The target is the sulfur carrier protein ThiS from Actinomycetota, or possibly one domain of it: MQVTVNGEPLEVGDPTTVTDLLEHLELSGRWVLVERNGEPVLRADLATTNLADGDRLELVRAVAGG

The starting antibody Fv, with VH and VL each numbered sequentially: VH: QVQLQESGPGLVKPSETLSLTCTVSGGSISSGRIVLGWIRQPPGKGLEWIGSILASGMKLYNPSLKSRVTISVDTSKNQFSLKMNSMTAADTAVYYCARGPRVPAWYDDGDVELEDYYWGQGTLVTVSS VL: QSALTQPPSVSGAPGQRVAISCTGSSANIGDANHVHWYQQLPRTAPKLLIYGNSKRPSGVPDRFSGSQSGTSASLVITGLQPEDEADYFCQSLDIDKLMWVFGTGTKVTVL

Computed backbone of the complex, before any changes:
């Protein structure tokens, strides 16, 4: 299936969780704010949130919080 | 240079809704590289984050306030707003708006220039009992 | 927890070194989570002083430095000046709750 990560298309397997995506991108163990389709994904939900074809993901750091 | 200015009432009655607006000058609020937020500080106390809105439109709220807070953006006026329902004396504080950077997750912190992180001057909101 | 712990106050004479601790948990300070510091002069808005644990924005003197180890961070002021008398707050993201948290604040007094 194809998802978009920070505006770039990415092919991933089915199924793939948000945790699996972060591991694939070598972002495991880094602080990452995850938006999926305009909604935040909580840390507790990362391992149980399955990606779907056409999902739009924004993986960001807010360096200083406001 | 970017400047932020809060505007709204300085006095709110208990149980009423606070409505504040932040006007941003010297820079666009519709850039994909910014986060807009609201922070408050009760007199003589520390800072409390209220909520933020990202350029994507995603909103994050302090869980303890989420049920009564709404943040919105008006890009045509270069403004963003805070509404907070059911005000009580505990909500008396200086309210600040802020604008900061939003960067991709794989950037190291040292790759980010934060000279674009700004606070408004703050506006005191008193909830009279 | 919902706040990072800082000492309520520290003091020093001009020219001395002071350090301010900021203690959190693995949900908000660690290898994955970075600490930011703000200076708040009396009756003014906070200003960003240190970001990403140790980086200084342009215009911040190099006598301000930050570091992080484990679930704690430290702001160090060397060559203490009278204008450094202010409140100092650390900040980080609680990644379990997706909420920005501030430290309890430290008042620096220049003697």
């Amino acid at each position: 299936m194809q998802v978009t990560v920070n505006g770039e298309p990415l092919e991933v397997g089915d199924p793939t969780t948000v945790t699996d995506l972060l591991e694939h991108l070598e972002l495991s163990g880094r602080w990452v704010l995850v938006e999926r389709n305009g909604e935040p994904v909580l840390r507790a939900d990362l391992a149980t949130t399955n990606l779907a074809d056409g999902d739009r993901l924004e993986l960001v750091r807010a360096v200083a919080g406001g | 240079q970017v400047q932020l200015q809060e505007s709204g009432p300085g006095l709110v009655k208990p149980s009423e809704t606070l409505s504040l607006t932040c006007t941003v000058s010297g820079g666009s609020i519709s850039s994909g590289r910014i986060v807009l937020g609201w922070i408050r500080q009760p007199p003589g106390k520390g800072l409390e984050w209220i909520g933020s809105i990202l350029a994507s439109g995603m909103k994050l709220y302090n869980p303890s306030l989420k049920s009564r807070v709404t943040i919105s953006v008006d890009t045509s006026k270069n403004q963003f707003s805070l509404k907070m329902n059911s005000m009580t004396a505990a909500d008396t504080a200086v309210y600040y708006c802020a604008r900061g950077p939003r960067v991709p997750a794989w950037y190291d912190d040292g790759d980010v220039e934060l000279e674009d992180y700004y606070w408004g001057q703050g506006t005191l909101v008193t909830v009279s009992s | 927890q919902s706040a990072l712990t800082q000492p309520p106050s520290v003091s020093g004479a001009p020219g001395q070194r002071v350090a301010i601790s900021c203690t959190g948990s693995s949900a908000n300070i660690g290898d994955a989570n970075h600490v930011h510091w703000y200076q708040q002069l009396p009756r003014t808005a906070p200003k960003l002083l240190i970001y990403g644990n140790s980086k200084r924005p342009s215009g911040v003197p190099d006598r301000f430095s930050g570091s992080q180890s484990g679930t704690s961070a430290s702001l160090v002021i060397t060559g203490l000046q009278p204008e450094d008398e202010a409140d100092y707050f650390c900040q980080s993201l609680d990644i379990d709750k997706l909420m920005w948290v501030f430290g309890t604040g430290t008042k620096v007094t220049v003697l």

Every structure and binding outcome here is a computed prediction, with no experiment behind it.

What happens with VL L98N, in CDR-L3?

Result: Predicted affinity is about the same, and the starting design stays. Leucine lies against target L33 and L42, while the polar asparagine reaches only L33. The contact with L42 appears dispensable.

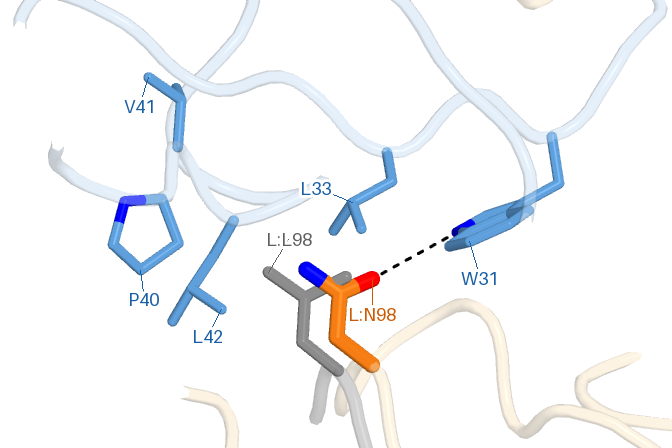
VL L98N near target L33 and L42, with the old side chain gray, the new one orange and the target blue. These views use one predicted model apiece and draw its polar contacts as dashes; the text follows the consensus of the predictions, so the two can differ.

How does VL D96L, in the same loop, fare?

Result: Predicted affinity falls, so the replacement is dropped. Aspartate forms a salt bridge with target R43, and the leucine cannot be placed with confidence. Losing the charge pair is the likely cost.

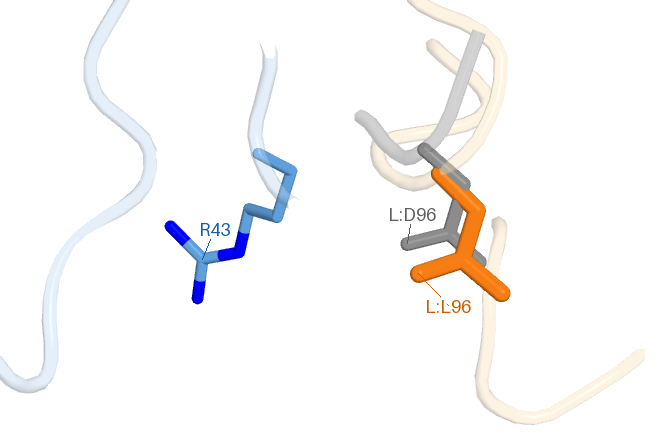
VL D96L with target R43.

What about VL A32M in CDR-L1, together with VL L93M?

Result: Predicted affinity rises, making this the best design so far. VL M32 keeps alanine's contacts with target R30 and W31 and adds a hydrogen bond between its backbone and that of W31. VL M93 rests on W31, as leucine did. Flexible methionines may fit well around the tryptophan ring, though neither can be credited separately.

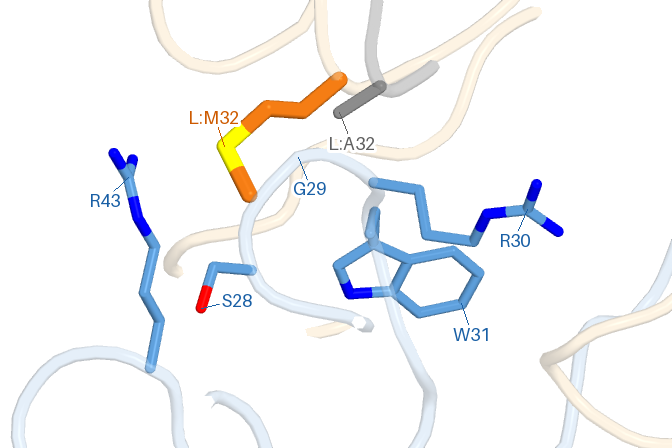
VL A32M beside target G29, R30 and W31.

With both methionines carried forward, what does VL L98T do?

Result: The ranking hardly moves, and leucine stays. The shorter threonine only grazes target W31, L33 and L42, all of which leucine covers. As with asparagine, close packing here seems optional.

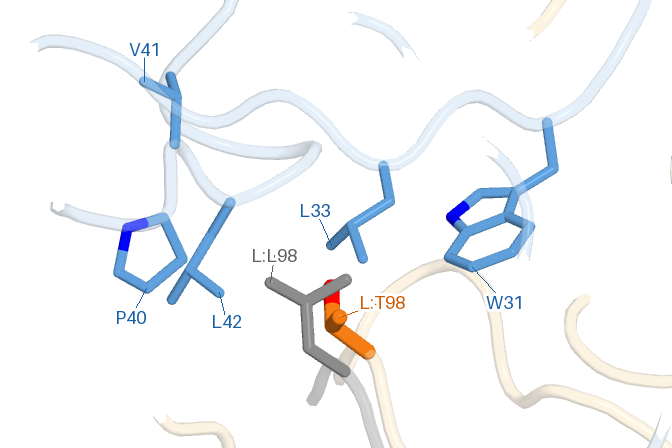
VL L98T near target W31, L33 and L42.

How do VH Y117V in CDR-H3 and VL I95V in CDR-L3 fare together?

Result: Predicted affinity is essentially unchanged, and neither is kept. VH V117 holds on to target A64 but gives up tyrosine's contact with G65. VL V95 still meets target W31 and R43. Both sites appear to tolerate a smaller side chain.

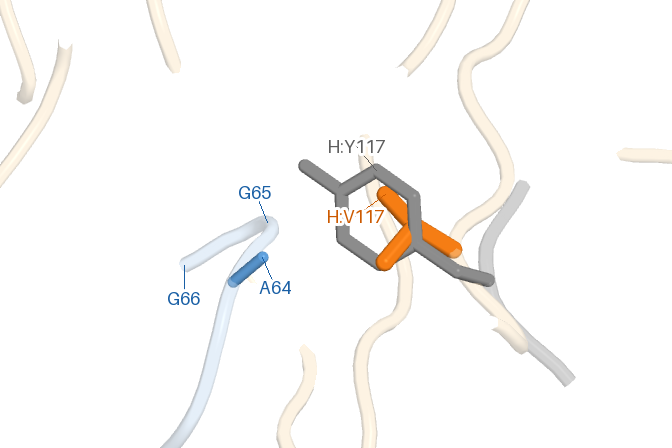
VH Y117V with target A64, G65 and G66.

What follows from VH A105S in CDR-H3, paired with VL M32A?

Result: The pair is expected to reduce affinity and is set aside. VH A105 nestles among target L27, V32, L59 and V60, with hydrogen bonds to R30 and the L59 backbone. Serine only brushes target N6, L59 and R61, and VL A32 retains just its packing on W31. A hydroxyl may suit this greasy pocket poorly, but undoing the methionine could also contribute.

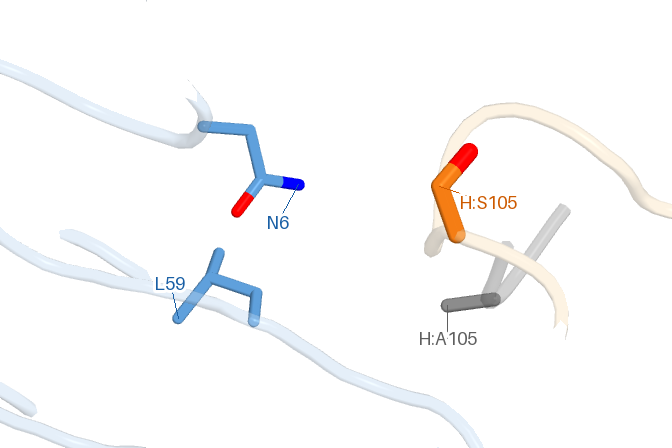
VH A105S near target N6 and L59, with the old binder overlaid on the new pose.

And VH A105L on its own?

Result: It ranks lower than the best design so far, so alanine stays. Leucine still touches target L27, V32 and L59, but loses V60 and the hydrogen bonds to R30 and L59. The extra bulk probably keeps the loop's backbone from settling against the target strand.

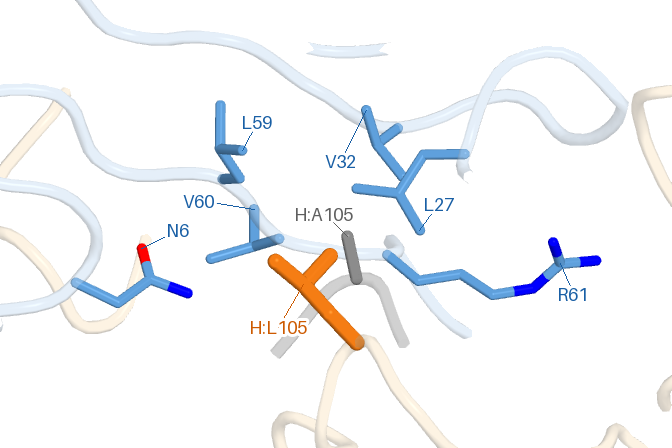
VH A105L among target L27, V32, L59 and V60.

What does VH P101A, earlier in CDR-H3, do?

Result: Predicted affinity is higher, and this becomes the best design so far. Proline presses against target V63, whereas alanine forms a backbone-to-backbone hydrogen bond with it. Proline lacks an amide hydrogen and restricts the chain, so replacing it plausibly helps the loop pair with the target strand. The gain comes even though VL H36 lets go of V63.

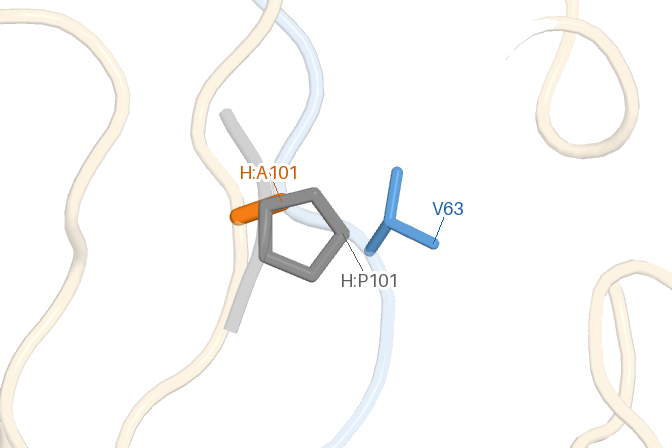
VH P101A with target V63.

With VH A101 in place, how do its neighbor VH G100E and VL D96S fare?

Result: Predicted affinity falls sharply, and both are discarded. Glutamate, like glycine, makes only glancing contact around target A64 and G66, where it finds no positive partner. VL S96 loses the salt bridge to target R43 and has no stable contact. That loss echoes VL D96L, and an unpaired glutamate may add to the cost.

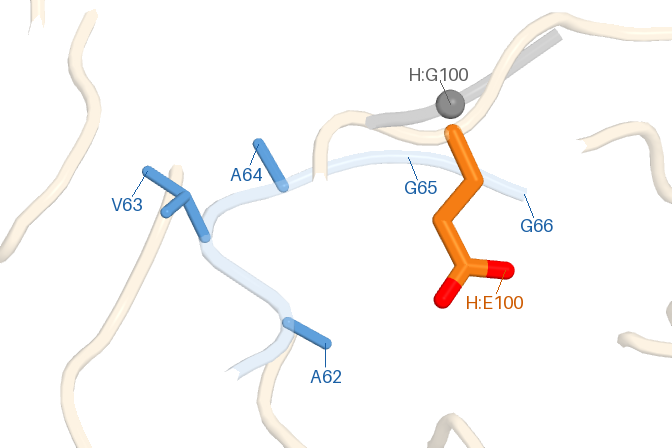
VH G100E beside the target stretch from A62 to G66.

What about VH V103L combined with VH A105S?

Result: This design comes out far behind in the prediction and is not kept. Valine's backbone hydrogen bond to target R61 disappears, and leucine makes no lasting contact. Serine again leaves the pocket that alanine fills, and VH A101 loses its bond to target V63. The loop seems to peel off the strand, though the blame cannot be divided.

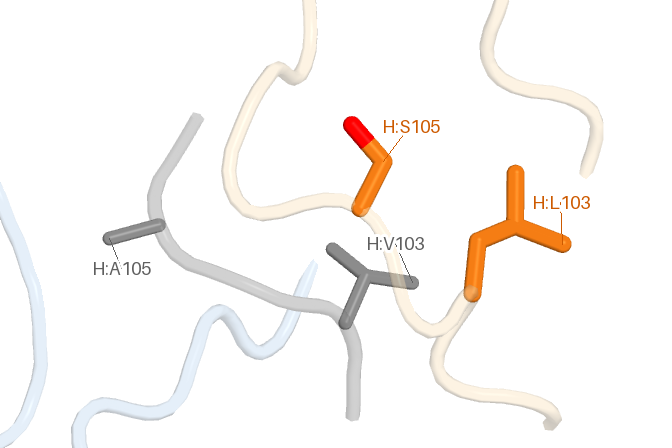
VH V103L and A105S, with the old binder overlaid on the new pose and no target residue near enough to draw.

How does VL I95L compare?

Result: Predicted affinity holds steady, and isoleucine remains. Both isomers lie against target W31 and R43, suggesting that the branching of the side chain matters little here.

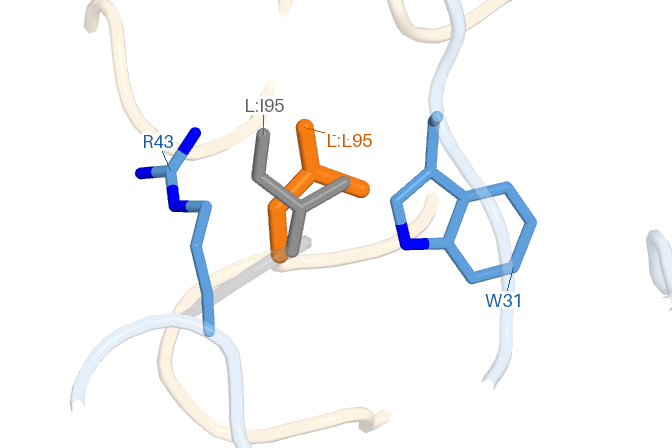
VL I95L with target W31 and R43.

What happens with VH D109E, in CDR-H3?

Result: It ranks about level, so aspartate stays. The longer glutamate preserves the salt bridge with target R61 and the contact with V63. Either acid can apparently reach the arginine.

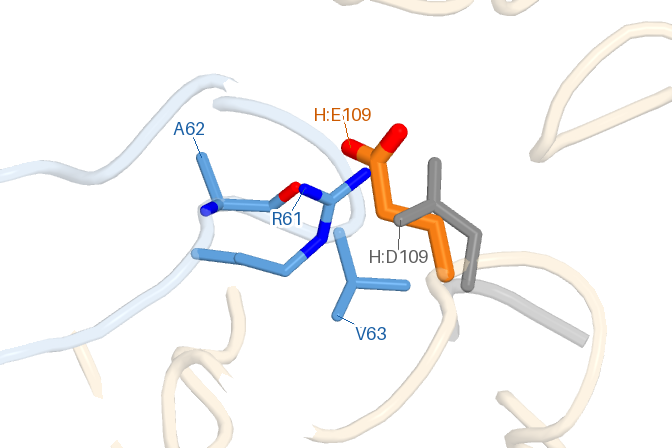
VH D109E with target R61, A62 and V63.

What comes of VH L54F in CDR-H2, together with VH R102S in CDR-H3?

Result: The pair is expected to enhance affinity and becomes the best design so far. Leucine only skims target L33 and E35, while phenylalanine sits against L33 and A62. Serine keeps arginine's contact with target V60 but gives up the salt bridges to E35 and E58. Better nonpolar packing may outweigh those charge pairs, although neither replacement is tried alone.

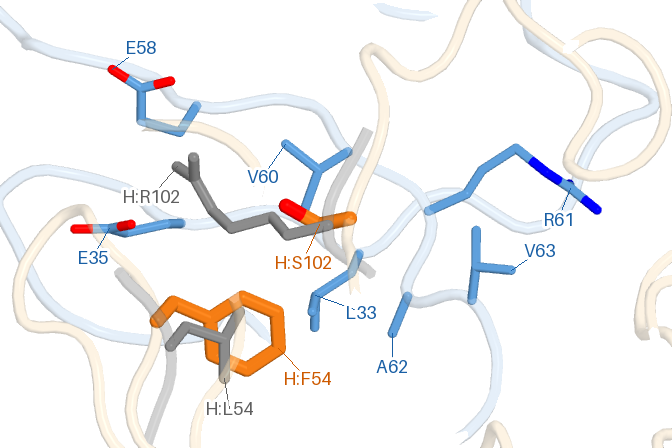
VH L54F and R102S near target L33, E35, E58, V60 and A62.

Building on that pair, how do VH V103G and the framework replacement VL Y51L fare?

Result: Predicted affinity is lower, and neither is adopted. Glycine keeps the backbone bond to target R61 but loses valine's packing on V63. VL L51 now contacts V63, which tyrosine hardly reached, while VH S102 and L114 lose hold of target V60 and V63, respectively. A more flexible CDR-H3 is one possible cause.

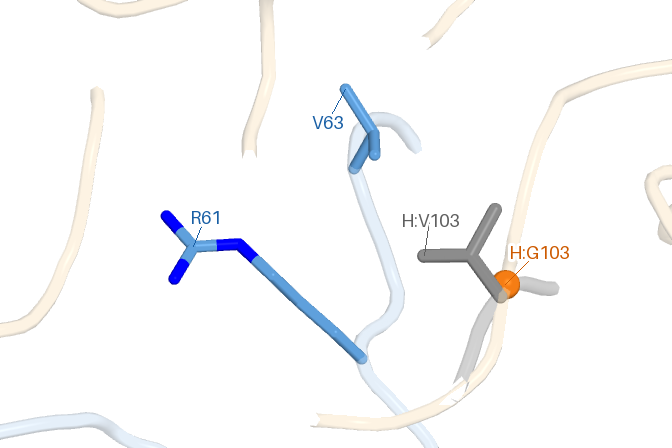
VH V103G with target R61 and V63.

What about VH L60F in CDR-H2, with VH Y107K in CDR-H3?

Result: The design ranks far lower and is dropped. Phenylalanine covers target L33 and P40, as leucine does. Lysine gains backbone hydrogen bonds with target R30 and R61, which tyrosine only grazes. Elsewhere, VH M58 loses target L33 and VL M32 loses W31. A positive charge near the arginines may be unfavorable, but the contacts do not clearly explain so large a drop.

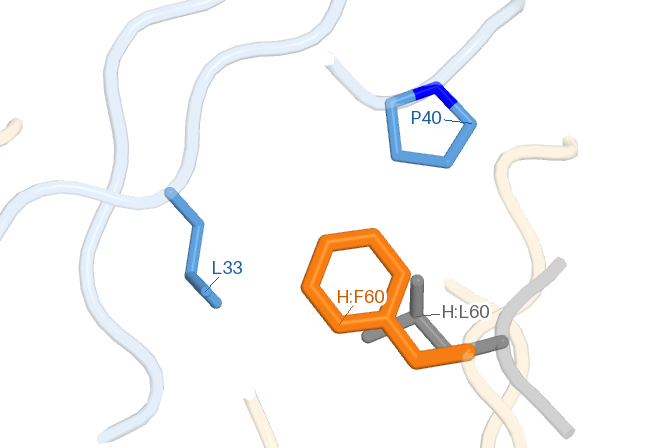
VH L60F with target L33 and P40.

How does VH M58E, in CDR-H2, do alongside VL I95V?

Result: Predicted affinity falls steeply, and the best design so far stands. Methionine spans target L33, E35 and P40, whereas glutamate only brushes L33 and V34. VL V95 loses steady contact with target W31 and R43, and VH S56 loses its hydrogen bond to E35. Since VL I95V was tolerated in an earlier step, suspicion falls on the glutamate, a negative charge on a largely nonpolar patch beside target E35.

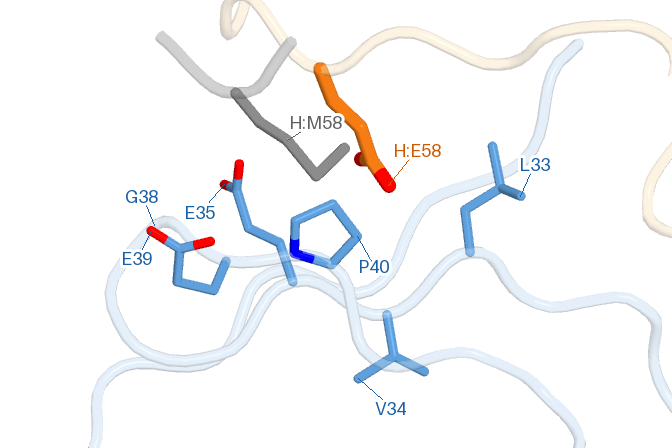
VH M58E near target L33, V34, E35 and P40.

What happens when VH A105R is paired with VL M32A?

Result: The pair comes out behind in the prediction and is not kept. Arginine retains much of alanine's packing and the backbone bond to target L59, and adds a hydrogen bond to the W31 backbone. However, it brings positive charge close to target R30 and R61, and VH D108 loses its salt bridge to R30. VL A32 also gives up methionine's contact with target G29. Repulsion is a plausible cause, though the shorter VL side chain may share responsibility.

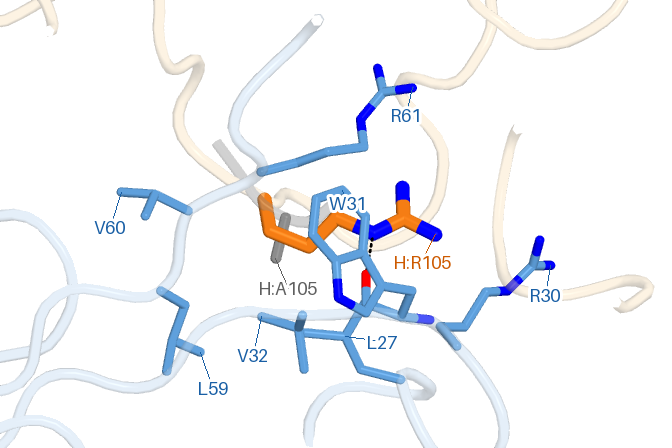
VH A105R among target L27, R30, W31, V32, L59, V60 and R61.

The best design overall carries VH L54F, P101A and R102S with VL A32M and L93M. Its predicted affinity is far higher than that of the starting design, and its modelled interface is moderately confident.

Its sequence is: VH: QVQLQESGPGLVKPSETLSLTCTVSGGSISSGRIVLGWIRQPPGKGLEWIGSIFASGMKLYNPSLKSRVTISVDTSKNQFSLKMNSMTAADTAVYYCARGASVPAWYDDGDVELEDYYWGQGTLVTVSS VL: QSALTQPPSVSGAPGQRVAISCTGSSANIGDMNHVHWYQQLPRTAPKLLIYGNSKRPSGVPDRFSGSQSGTSASLVITGLQPEDEADYFCQSMDIDKLMWVFGTGTKVTVL

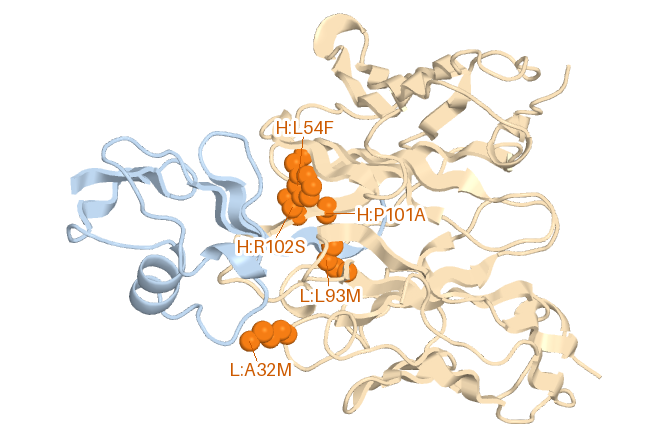
The final complex, with the target pale blue, the binder pale orange and the side chains that differ from the start as orange spheres.

Against ThiS, the predictions favor a CDR-H3 that pairs its backbone with the target strand from L59 to V63. That means alanine rather than proline at VH 101, valine kept at VH 103, and a small, nonpolar alanine at VH 105 for the pocket of target L27, V32, L59 and V60.

Around that strand, they favor hydrophobic side chains: VH F54, M58 and L60 over target L33, and VL M32 and M93 against target W31. Acids suit the target's arginines, with VL D96 facing R43, VH D108 facing R30, and aspartate or glutamate at VH 109 facing R61. VL 95 and 98 are more forgiving, and the salt bridges from VH 102 can be spared, at least alongside VH F54.

The clearest things to avoid are leucine at VH 105 and loss of the acid at VL 96. Paired replacements also argue, less directly, against serine at VH 105, positive charge at VH 105 or 107, and glutamate at VH 58 or 100.